A tyrosine on a strand near the N terminus is the landmark of this site on a plasmid stabilization protein from Lachnospiraceae. Beside it, helices present a hydrophobic patch rimmed with lysines.

Target sequence: MEIVYSKQAVKDLKSIQKQEAIKIMEQIAKLPLGDVKALQGSEGQRYRLRVGRYRALFYYLENDIIIYKVAPRSKIYKGDYL

Starting minibinder, 90 residues: QEEEEEELERELRGLSREERERMLDRMMDAVLRIMYRRAEEERRRRGREREDEPVGRFSRRETARFASLLSRTVRVMQRIEEEEEEEEQQ

Predicted structure:
Amino acid sequence: MEIVYSKQAVKDLKSIQKQEAIKIMEQIAKLPLGDVKALQGSEGQRYRLRVGRYRALFYYLENDIIIYKVAPRSKIYKGDYL
Amino acid sequence: QEEEEEELERELRGLSREERERMLDRMMDAVLRIMYRRAEEERRRRGREREDEPVGRFSRRETARFASLLSRTVRVMQRIEEEEEEEEQQ
């Protein structure tokens, strides 16, 4: 199982305060462990990992974990997981 | 490896607050640059592999190693900050 960061997720992490981004990366490295919840979606199951006020959105692809967005809860919209 | 960890901690204690922040920034940039290697390869990404998602990978070992290094650095910096706060406790 590998962890893959999308271009958007890397961009997100660069825009977050460094200490918070590092905490997020640390928790991502422990996936699938952590504060994980499944999100409702139209195709392909999506998940979020909570790290403080941030969420890392991810899905599985052939046993790999794909991180495709990292943002505060207030910036997570239905379009991000539908 | 133990010497590298001790050297890192000693180096952090010998730096000013600004220098420590700069070191952390450089470490973050290095990790993100590795991740961006795939993104730059996809700069003209029109091939629809997964809209705006590069197909890149970190091994579990590399991911854990990066996270551990960054986390340890943050923890040492926090301890130094706490020591500075205790100095003001009077």

Every structure here, and every verdict on whether binding rises, falls or holds, is computed rather than measured.

The binder lays its second and third helices across the patch and pairs a short strand with the target's strand. Each variant carries binder mutations made on the reference, meaning the best design so far, and is compared with it.

E21W + L24N makes predicted binding weaker. In helix 2, Glu21 has no consistent partner, while Leu24 rests on target Ile22. A polar asparagine may suit that hydrophobic spot poorly, but the variant cannot be placed reliably on the target, and either mutation could be responsible.

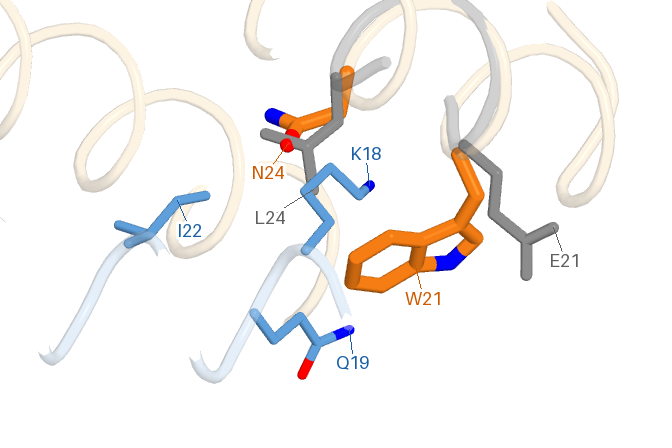
L24N and E21W near target Lys18, Gln19 and Ile22, with old side chains gray, new ones orange and target residues blue. Throughout, dashed lines are the polar contacts of just the one model drawn; the discussion ignores those that don't recur across predictions.

With F58E, modelled binding gets worse. Phe58, on the binder's strand, forms a backbone hydrogen bond with target Ile3, and the variant has no dependable binding geometry. Glutamate offers the same backbone groups, so the likely problem is trading an aromatic ring for a charge.

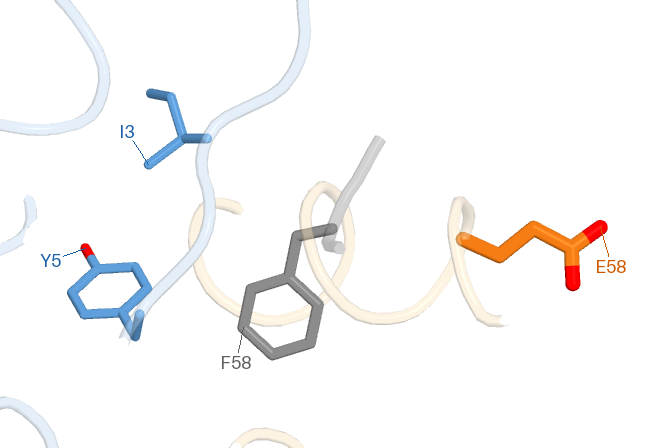
F58E, with the variant laid onto the earlier pose, beside target Ile3 and Tyr5.

The L24M + R50K variant is expected to be less able to bind. Leu24, the partner of target Ile22, becomes a more flexible methionine, while loop residue Arg50 has no regular contact to lose. The resulting complex is too uncertain for contacts to explain the drop.

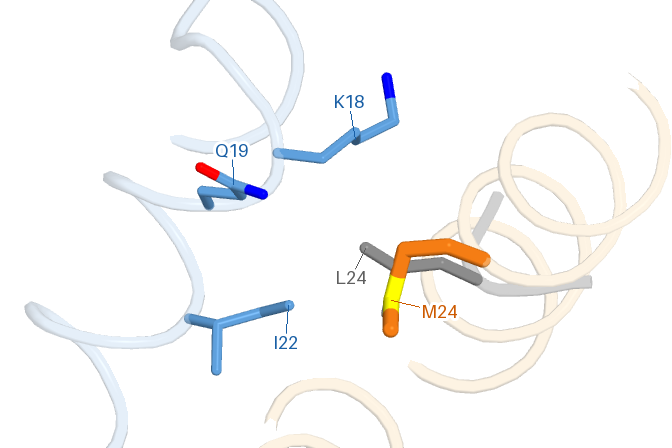
L24M beside target Lys18, Gln19 and Ile22.

L32Y + A64Q makes predicted binding stronger and becomes the reference. In helix 2, Leu32 contacts only target Lys14, whereas Tyr32 reaches target Val10, Leu13, Lys14 and Met25. Gln64, in helix 3, just brushes target Ala29. Target Lys18 also gains a salt bridge from binder Glu21 and packing from Leu24, while binder Arg60 leaves target Met1. The larger ring plausibly fills the patch better, though the two mutations are not tested apart.

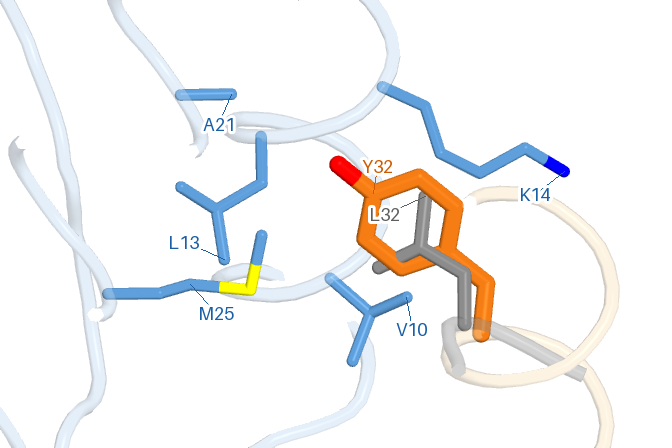
L32Y among target Val10, Leu13, Lys14, Ala21 and Met25.

When it comes to G56A, computed binding gets better, and the mutation is kept. Gly56 only grazes the target's strand, but Ala56 makes a backbone hydrogen bond with target Tyr5. Binder Val55 now packs against target Val4, and binder Tyr36 against target Lys14. Alanine is less flexible than glycine, which probably steadies the strand pairing.

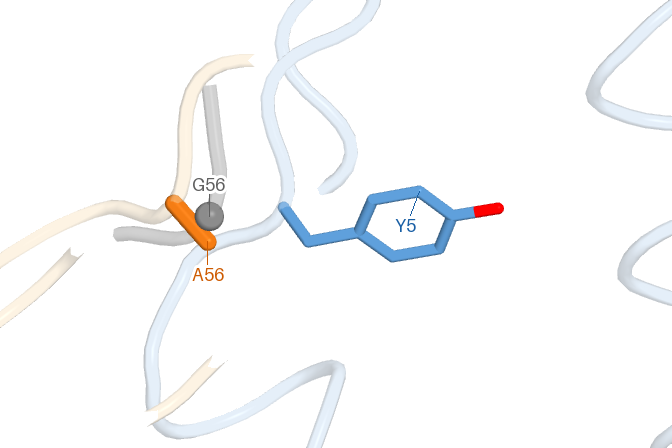
G56A next to target Tyr5.

The E53Y + Q64V variant is predicted to bind about as well, so the reference stands. Loop residue 53 gives up marginal contacts with target Ser6, Lys7 and Gln8, and Val64 skims target Ala29 much as glutamine does. Binder Phe66 picks up target Met25, with no evident net benefit.

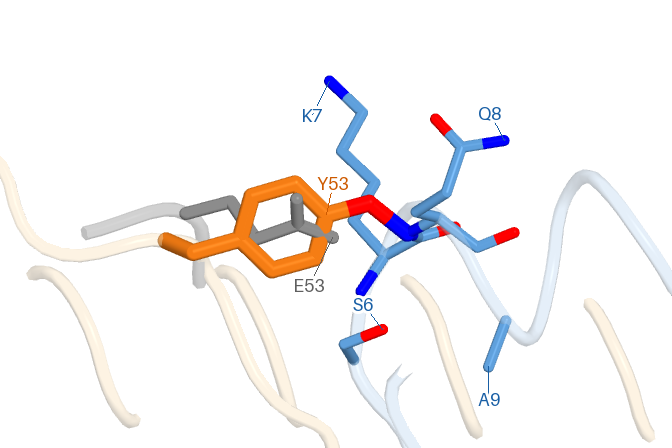
E53Y near target Ser6, Lys7, Gln8 and Ala9.

E21H + P54A strengthens modelled binding, and both mutations carry forward. His21 replaces the salt bridge to target Lys18 with a hydrogen bond. Ala54, in the loop entering the strand, keeps proline's backbone hydrogen bond with target Lys7 and adds packing against it. Removing the proline ring may let the loop settle closer, but either change could supply the gain.

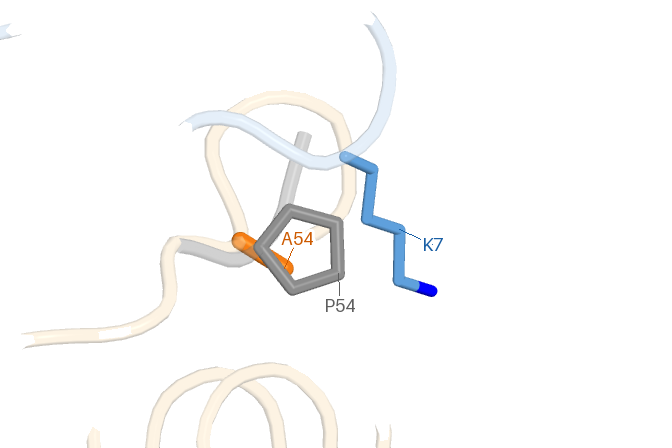
P54A beside target Lys7.

With A56K + R60Y, predicted binding gets much worse. Lys56 loses the backbone bond to target Tyr5 and only grazes target Glu2, Glu62 and Asp64. In helix 3, Arg60 hydrogen bonds to the backbone of target Ala29 and Leu31, whereas Tyr60 lies against target Glu2 and Ile3. The bond from binder Ala54 to target Lys7 also goes, among other contacts. The strand pairing appears disrupted, perhaps because lysine is too long for that position.

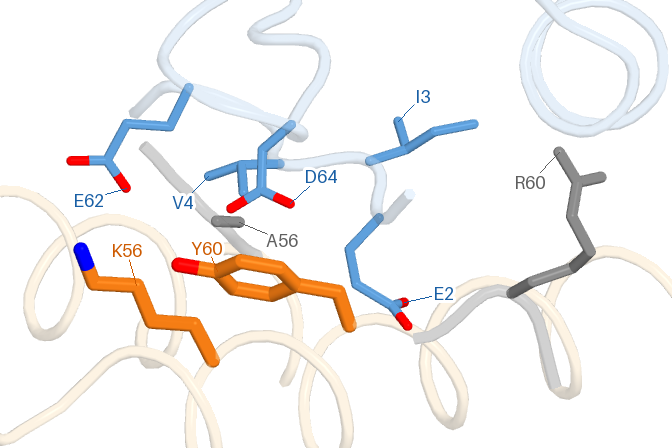
R60Y and A56K, with the old binder laid onto the new pose, near target Glu2, Ile3, Val4, Glu62 and Asp64.

The V74A variant is expected to be better able to bind and becomes the reference. Val74, in helix 3, presses on target Ile22, which alanine hardly reaches, and binder Tyr32 regains contact with target Met25. A smaller side chain may let the helices seat more comfortably, although the local contact alone doesn't explain the gain.

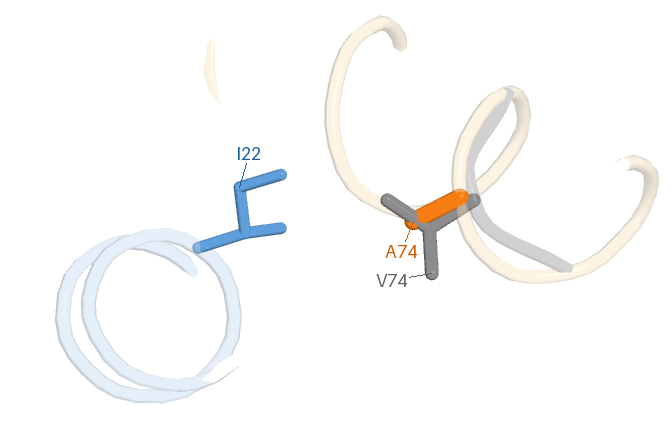
V74A beside target Ile22.

R57E makes computed binding far weaker. Arg57, on the strand, forms salt bridges with target Glu2 and Asp64 and lies across target Val4. Glu57 keeps none of this. The binder shifts, losing the bond from its Ala54 to target Lys7, and new contacts such as binder Arg38 on target Glu2 do not compensate. Placing a negative charge beside two acidic residues is the likely cause.

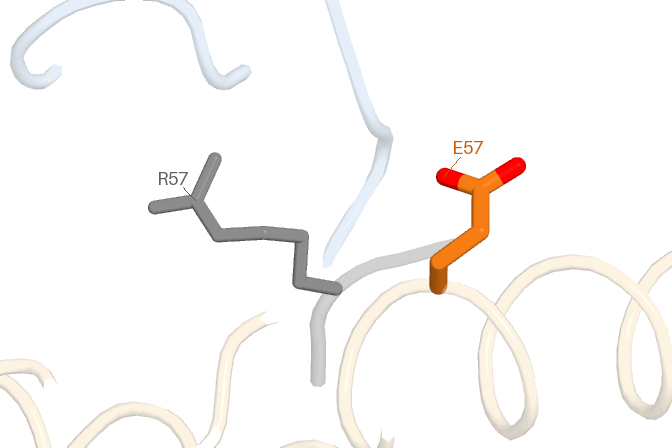
R57E, with the old binder laid onto the new pose and no target residue close enough to draw.

As for Q64M + S71A, predicted binding stays about where it was, and neither is kept. In helix 3, Met64 makes fuller contact with target Ala29, and Ala71 sits against target Glu26 as serine does. The extra packing apparently buys little.

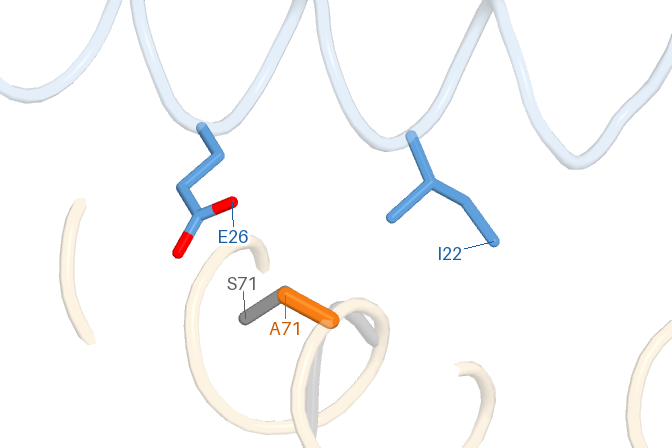
S71A, from the double mutant, near target Ile22 and Glu26.

S71A alone is expected to leave the binder just as able to bind, so Ser71 stays. Contact with target Glu26 persists, suggesting that the hydroxyl is dispensable and that the preceding pair hides no large opposing effects.

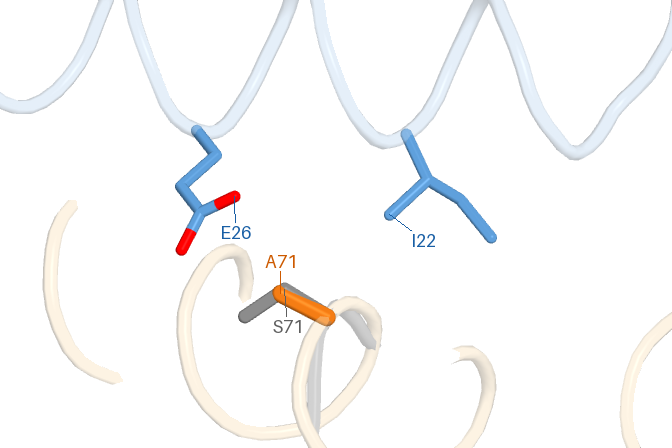
S71A alone beside target Ile22 and Glu26.

Q78N makes no real difference to modelled binding and is set aside. Gln78, further along helix 3, has no stable partner, and Asn78 only brushes target Gln19, as befits a position at the edge of the interface.

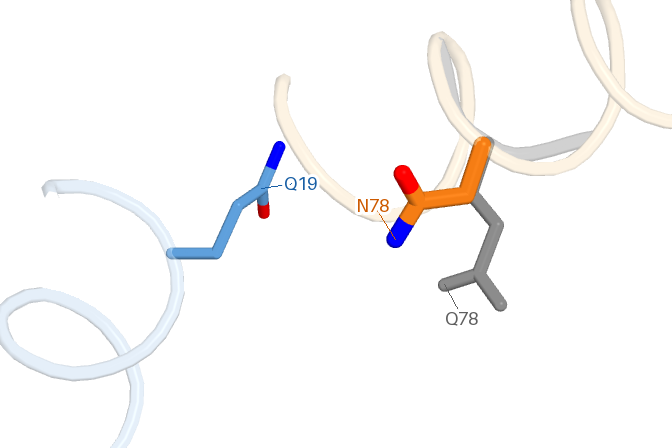
Q78N near target Gln19.

With V55Q, computed binding holds level, and the reference is unchanged. Both side chains lie against target Val4. Glutamine's methylene groups can presumably supply the modest packing this strand position needs.

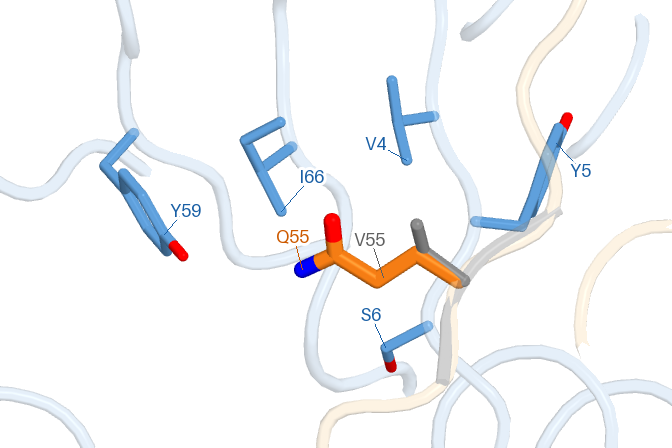
V55Q among target Val4, Tyr5, Ser6, Tyr59 and Ile66.

The R60V + Q78N variant is predicted to bind about equally well and is not adopted. Val60 trades arginine's hydrogen bonds to the backbone of target Ala29 and Leu31 for packing on target Met1. Asn78 again skims target Gln19, and binder Ser71 gains a hydrogen bond to target Glu26. Arg60's bonds therefore seem replaceable.

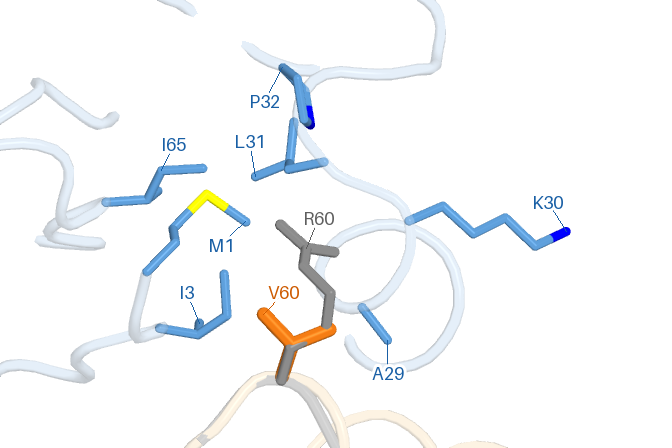
R60V near target Met1, Ile3, Ala29 and Leu31.

H21N + Y36L weakens predicted binding. In helix 2, Asn21 scarcely reaches target Lys18, losing histidine's hydrogen bond. Leu36 keeps target Val10 but not target Lys14, both of which tyrosine covers. Shorter reach at either position could account for the loss.

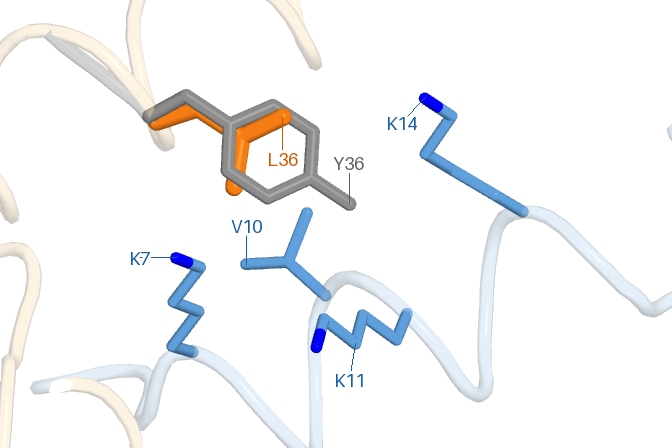
Y36L among target Lys7, Val10, Lys11 and Lys14.

When it comes to L24F + F58L, modelled binding gets far worse. Phe24 still meets target Lys18 and Ile22, and Leu58 retains both the backbone bond to target Ile3 and contact with target Tyr5, so their own contacts don't explain it. Elsewhere, binder Met28, Tyr32 and Tyr36 lose target Ile22, Met25 and Lys14 respectively, while Tyr32 gains target Val10 and binder Ala67 gains target Met25 and Glu26. This suggests that helix 2 sits less well, through either mutation or both.

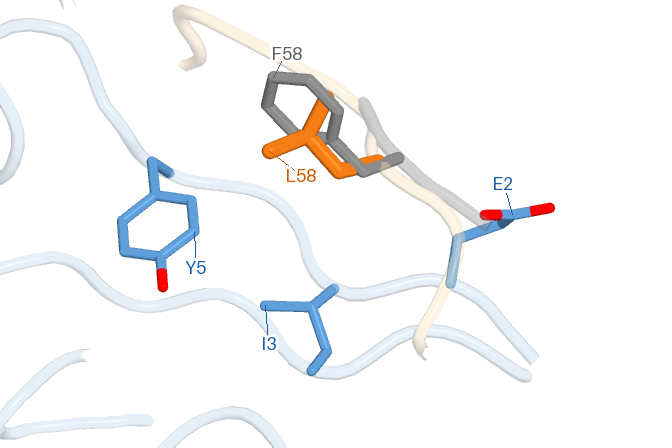
F58L beside target Glu2, Ile3 and Tyr5.

The best design overall carries E21H + L32Y + P54A + G56A + A64Q + V74A. It is predicted to bind far better than the start, with a confidently modelled interface.

Its sequence: QEEEEEELERELRGLSREERHRMLDRMMDAVYRIMYRRAEEERRRRGREREDEAVARFSRRETQRFASLLSRTARVMQRIEEEEEEEEQQ

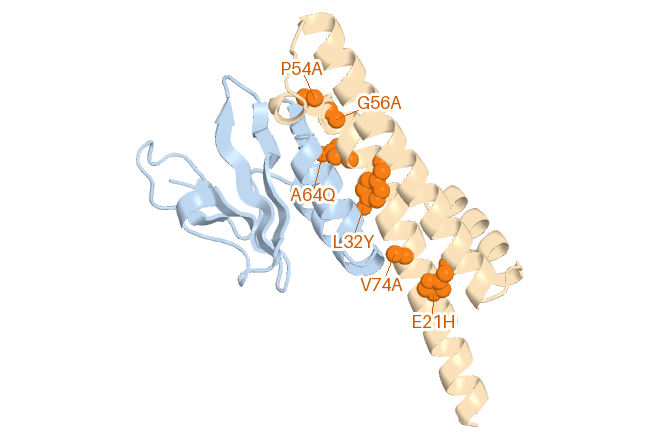
The whole final complex, with the target pale blue, the binder pale orange and side chains that differ from the start as orange spheres.

The predictions favor a binder whose residues 54, 56 and 58 pair backbone to backbone with target Lys7, Tyr5 and Ile3. Alanine is preferred to glycine at binder position 56, arginine at 57 complements target Glu2 and Asp64, and phenylalanine at 58 rests on target Tyr5. Avoid glutamate at 57 or 58, and treat lysine at 56 and leucine at 58 as suspect, though each is tried only in a pair.

On binder helix 2, they favor Leu24 and Met28 over target Ile22, Met35 against target Tyr5 and Val10, and tyrosines at 32 and 36 spanning the hydrophobic patch and target Lys14. Binder His21 and Asp25 give target Lys18 polar partners. Every variant replacing Leu24 fares worse, although always alongside a second mutation.

On binder helix 3, the favored arrangement has Leu70 covering target Ile22 and Met25, with a small alanine at 74. Binder positions 53, 55, 60, 64, 71 and 78 each accept at least one substitution with little predicted change, so they look like the places with the most freedom.